User: The target is a FAS1 domain-containing protein from fabids, possibly a single domain of it: MGLQHLFMILFLFGFAKSQPTIHPFNHTDLQAAIGDMRARSFYGFAMLLQMLNGTSQPSRELTYLMPGDRELSASAMSADEIEDFLLSHAILMPLYFNDLSHFPTGTLVPSGMDSRMIRIHNRGRGDYFVNNAQIVSVNVCLNSVIKCHGVDAIIEYD

The starting design is a 65-residue minibinder: MEEEEERQKRIGRKLFRKLLGDVADMLRKGIPKSVIARYIDQERGKFPPMMHKYVRRLREAYLAL

Where do they meet?

Reply: Binder helices 1 and 3 cover a hydrophobic patch around target M47, L48 and M51. Bordering it are the target's R38, Q50, D69 and a loop from S75 to D80. Every structure and binding outcome here is computed, and none comes from an experiment.

User: How does L20I affect recognition of the target?

Reply: Predicted recognition suffers greatly. Binder L20 rests against target G44, M47 and L48, which isoleucine only grazes. Branching next to the backbone probably gives the wrong shape for this spot.

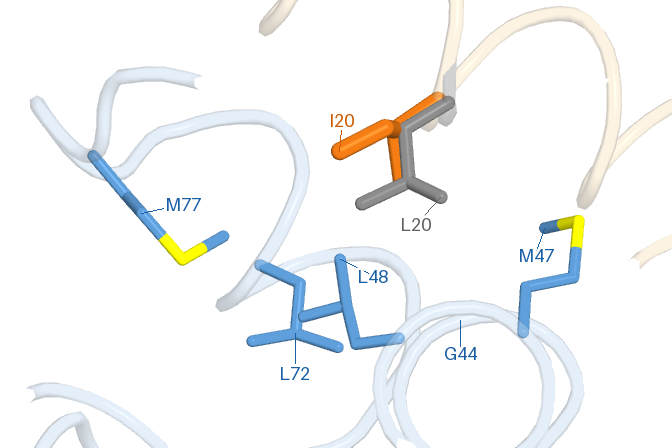
L20I, with the old side chain gray, the new one orange, and target G44, M47, L48, L72 and M77 blue. These views use one predicted model apiece and draw its polar contacts as dashes; only those that persist from model to model count as bonds in the text.

User: Would Q42E be expected to raise or lower binding?

Reply: It is predicted to raise it, so this design becomes the parent for subsequent mutations. Position 42, on binder helix 2, has no steady target contact with either side chain, so contacts don't explain the predicted gain.

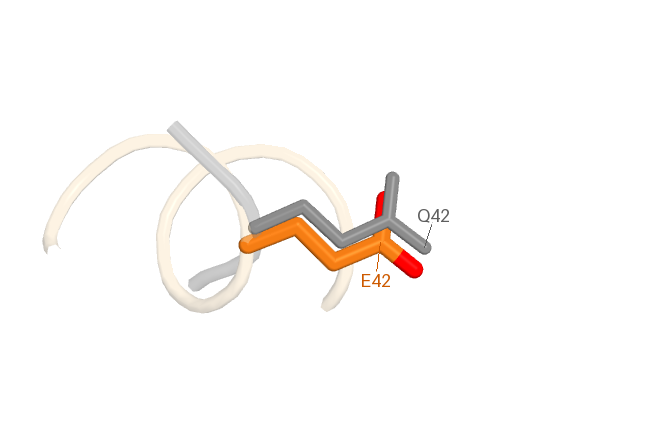
Q42E, with no target residue near enough to draw.

User: Does L65M outperform that parent?

Reply: No, it is predicted to underperform. The binder's terminal leucine touches target A46 and M47. Methionine keeps both, reaches target R38 and Q50, and hydrogen-bonds to R38 through its backbone. Its flexibility may carry a cost, but the contacts alone don't account for the decline.

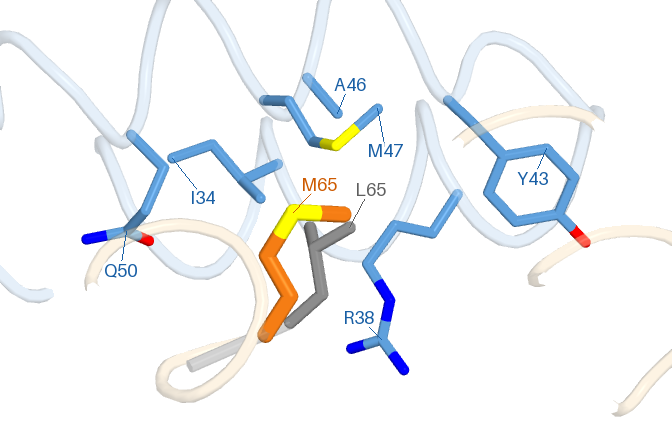
L65M beside target I34, R38, Y43, A46, M47 and Q50.

User: Is M51I, at the binder's own M51, predicted to gain or lose affinity?

Reply: It is predicted to lose a lot. A glancing contact with target A79 disappears, while binder F16 loses target L48 and binder L20 loses target G44. This methionine may help position the residues that form the interface.

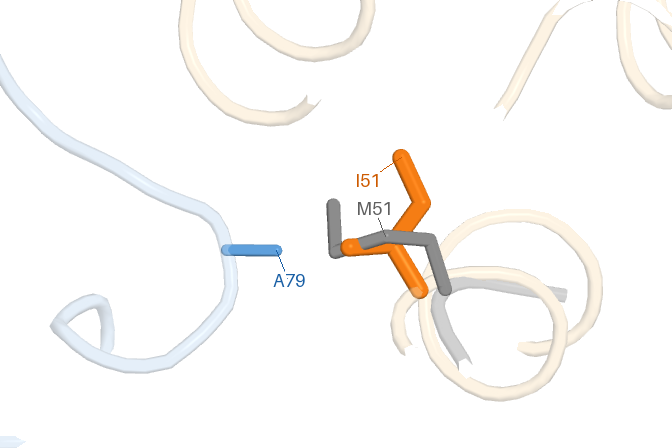
Binder M51I near target A79.

User: What does A61I do to recognition?

Reply: Modelled recognition drops sharply. Binder A61, on helix 3, sits against target Q50 and M51, and with isoleucine no reliable complex emerges. The helices probably approach too closely for a larger side chain.

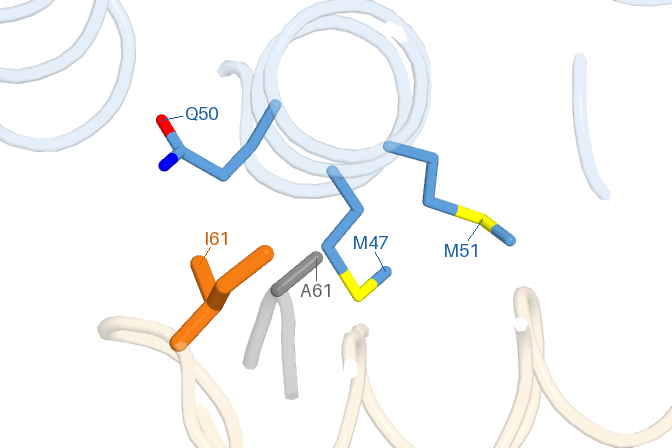
A61I with target M47, Q50 and M51.

User: Is F16L predicted to raise or lower binding?

Reply: It is expected to lower it greatly. Binder F16, on helix 1, spans target L48, M51, A79 and I82, whereas the leucine design cannot be placed with confidence. Leucine is also hydrophobic, but may fill this pocket less fully than the ring.

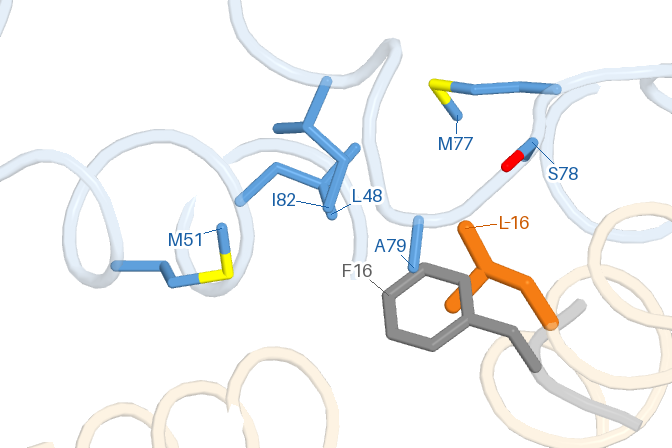
F16L among target L48, M51, M77, S78, A79 and I82.

User: Is R28I expected to bind better than the parent?

Reply: No, its predicted binding is far worse. Binder R28, on helix 1, forms a salt bridge with target D69. Isoleucine cannot pair with that charge, which may be why its binding mode is uncertain.

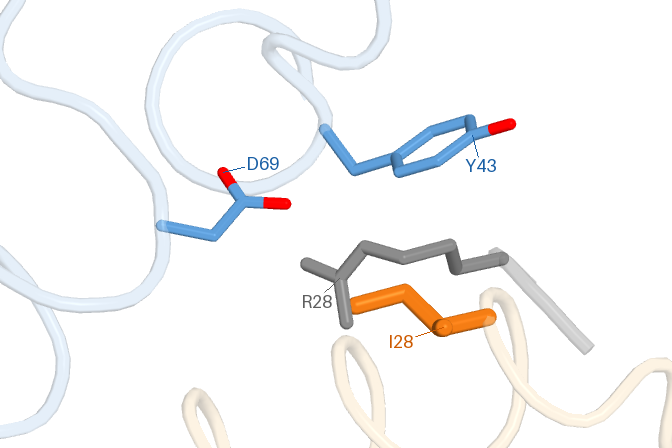
R28I with target Y43 and D69.

User: Would A61F gain or lose predicted affinity?

Reply: It is expected to lose heavily. Alanine's fit against target Q50 and M51 gives way to no dependable arrangement. Together with A61I, this suggests too little room for either branched or aromatic bulk.

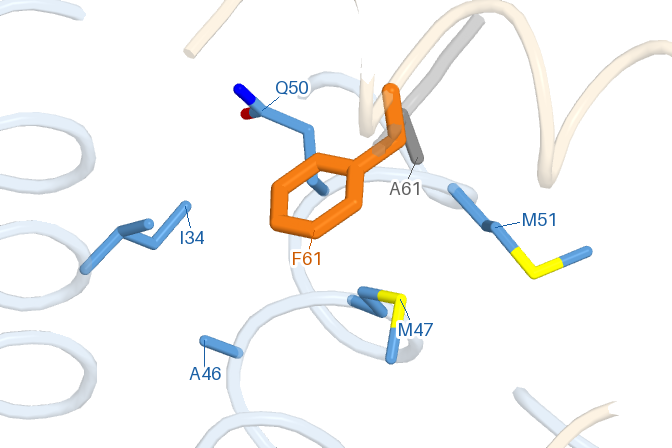
A61F laid onto the parent's pose, with target I34, A46, M47, Q50 and M51.

User: How does recognition respond to Y62I?

Reply: It suffers in the prediction. Binder Y62, on helix 3, only brushes target M47. Isoleucine engages it more fully, but binder F16 loses target L48, and binder L65 trades target A46 for Q50. Those shifts may outweigh the local gain.

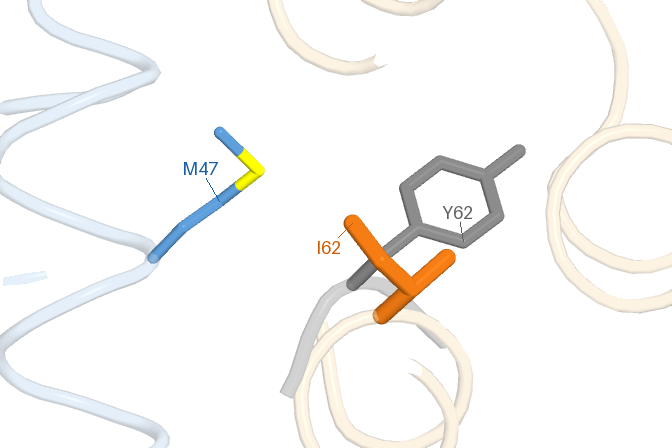
Y62I next to target M47.

User: Would F16Y move modelled binding up or down?

Reply: Far down, by the prediction. Phenylalanine nestles among target L48, M51, A79 and I82, but the tyrosine design finds no convincing placement. Burying a hydroxyl there is probably costly, so with F16L this points to a need for both size and nonpolarity.

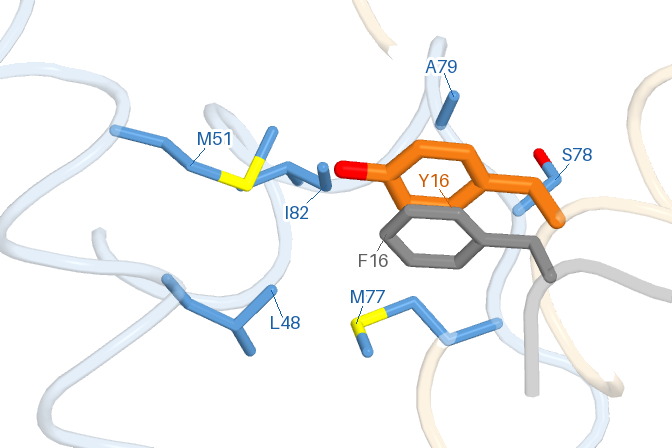
F16Y among target L48, M51, M77, S78, A79 and I82.

User: Does R57E outperform the parent?

Reply: No, its computed binding is weaker. Binder R57, on helix 3, hydrogen-bonds to the backbone of target M51, a residue glutamate only skims. The likely reason is that glutamate cannot donate a hydrogen bond to a backbone carbonyl.

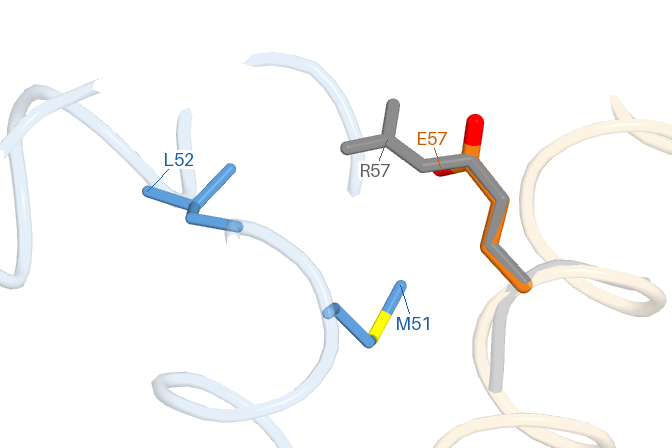
R57E beside target M51 and L52.

User: Assess whether L58K is expected to gain or lose affinity.

Reply: A large loss is predicted. Binder L58, on helix 3, lies against target M47 and M51, and with lysine the placement becomes unreliable. Putting a charge against these methionines probably strips away its water without offering a partner.

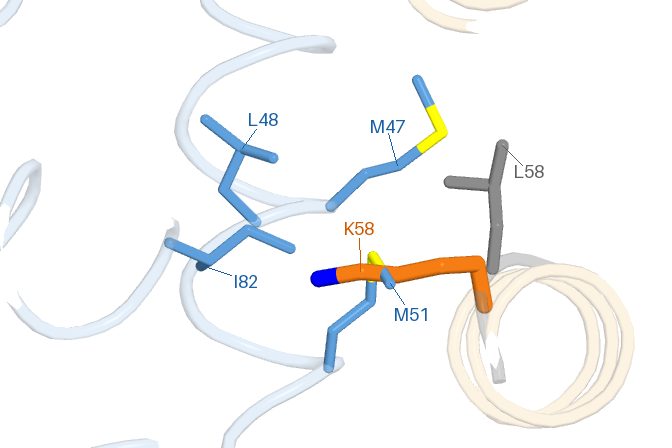
L58K laid onto the parent's pose, with target M47, L48, M51 and I82.

User: What is the effect of A24K on recognition?

Reply: Predicted recognition deteriorates severely. Binder A24, on helix 1, tucks against target D69. Lysine could in principle pair with that acid, yet no trustworthy complex results, suggesting the space is too tight.

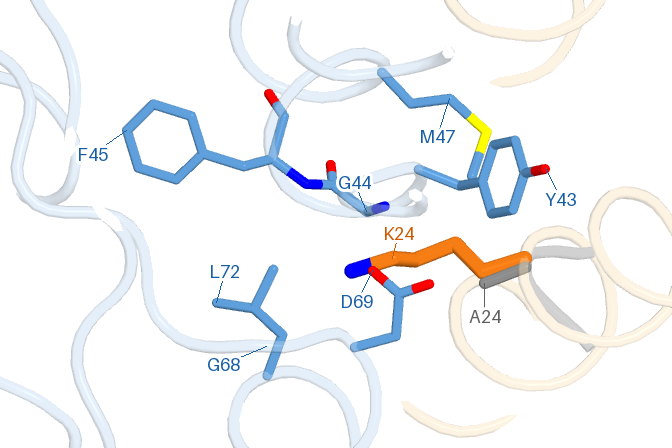
A24K laid onto the parent's pose, with target Y43, G44, F45, M47, G68, D69 and L72.

User: Would Y62M be predicted to raise or lower binding?

Reply: It is expected to raise it substantially, and this design becomes the parent. Methionine settles against target M47, which tyrosine hardly reaches. Binder R57 also gains packing with target M51, and binder A61 with target M47. Since isoleucine also contacts M47 but fares worse, the benefit probably comes from a flexible, unbranched chain that lets its neighbours seat well.

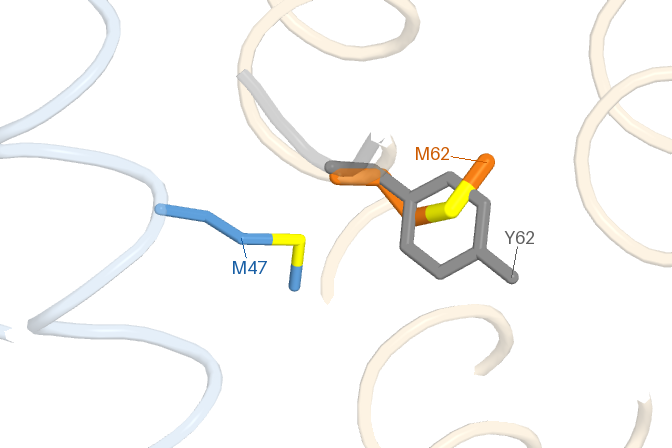
Y62M next to target M47.

User: Does A24V outperform this new parent?

Reply: No, it is predicted to fall far short. Valine keeps alanine's contact with target D69 and adds target Y43 and G44. However, binder L20 and V23 lose their packing with target M47, as binder R17 does with target S75. Extra bulk seems to wedge helix 1 away, consistent with A24K.

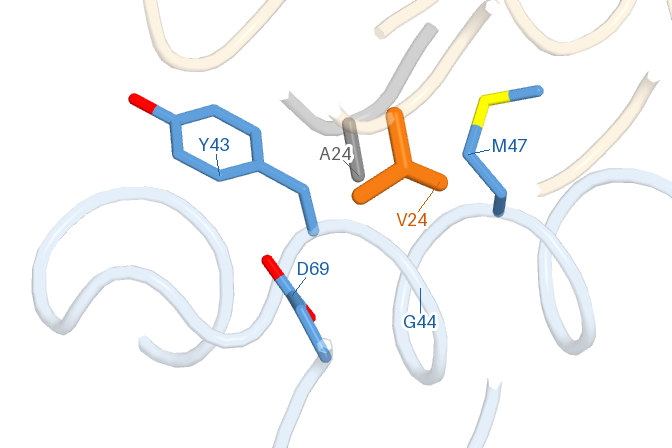
A24V with target Y43, G44, M47 and D69.

User: Is R13N expected to gain or lose affinity?

Reply: A gain is predicted, and the mutation is carried forward. Binder R13, on helix 1, simply leans on target S78. Asparagine keeps that contact and hydrogen-bonds to S78 and the backbone of target A79, while binder R17 gains a hydrogen bond to the backbone of target M77. The short amide seems well matched to this loop's polar groups.

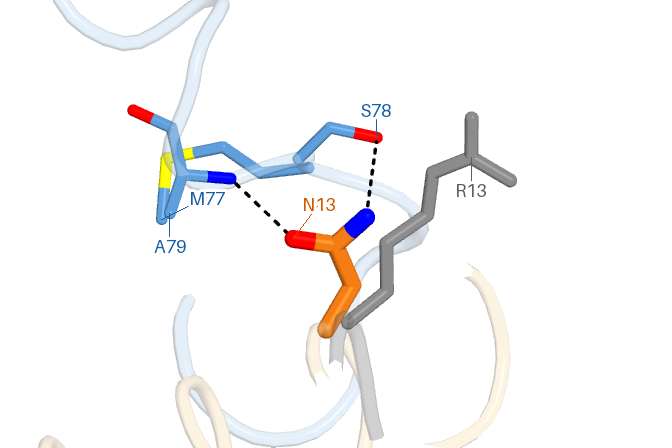
R13N beside target M77, S78 and A79.

User: How does A64Q change recognition?

Reply: Predicted recognition looks essentially the same, so the parent stays. Binder A64, on helix 3, hydrogen-bonds through its backbone to target Q50. Glutamine rests against Q50 instead, and binder A61 gains contact with target M51. These changes may roughly cancel.

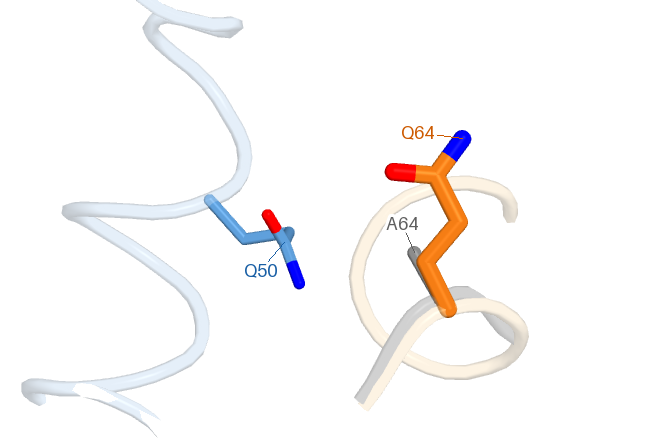
A64Q next to target Q50.

User: Which design comes out best overall?

Reply: R13N+Q42E+Y62M, which has a confidently modelled interface and far better predicted binding than the start: MEEEEERQKRIGNKLFRKLLGDVADMLRKGIPKSVIARYIDEERGKFPPMMHKYVRRLREAMLAL

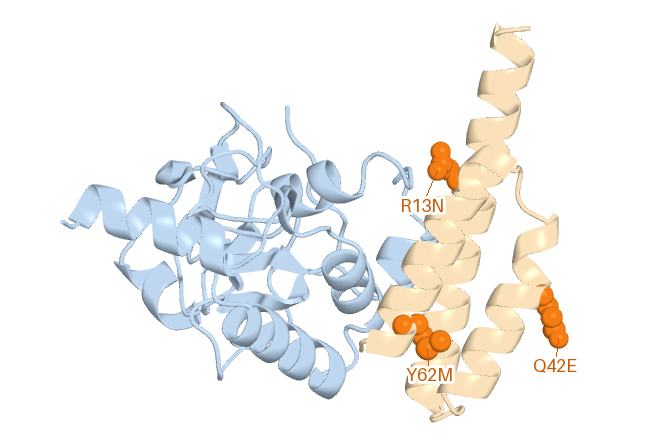
The whole final complex, with the target pale blue, the binder pale orange and the side chains of R13N+Q42E+Y62M as orange spheres.

User: What does this target want from a binder?

Reply: The predictions favor a closely fitted hydrophobic face over target M47 and M51. On the binder, that means phenylalanine at 16, leucine at 20 and 58, and methionine at 62, with V23 and L27 also in contact but untested. Positions 24 and 61 favor alanine, apparently because space is tight.

Around that core, they favor specific polar partners: binder N13 and R17 for the target loop, R28 for target D69, and R57 for the backbone of target M51. They also prefer the binder's E42, M51 and L65 over the alternatives tried, while position 64 accepts alanine or glutamine.

They argue against bulk at binder 24 or 61, a smaller or hydroxyl-bearing side chain at 16, lysine at 58, isoleucine at 20, 51 or 62, and giving up the arginines at 28 and 57. Added contacts alone are a poor guide, since a side chain can touch more of the target while unseating its neighbours.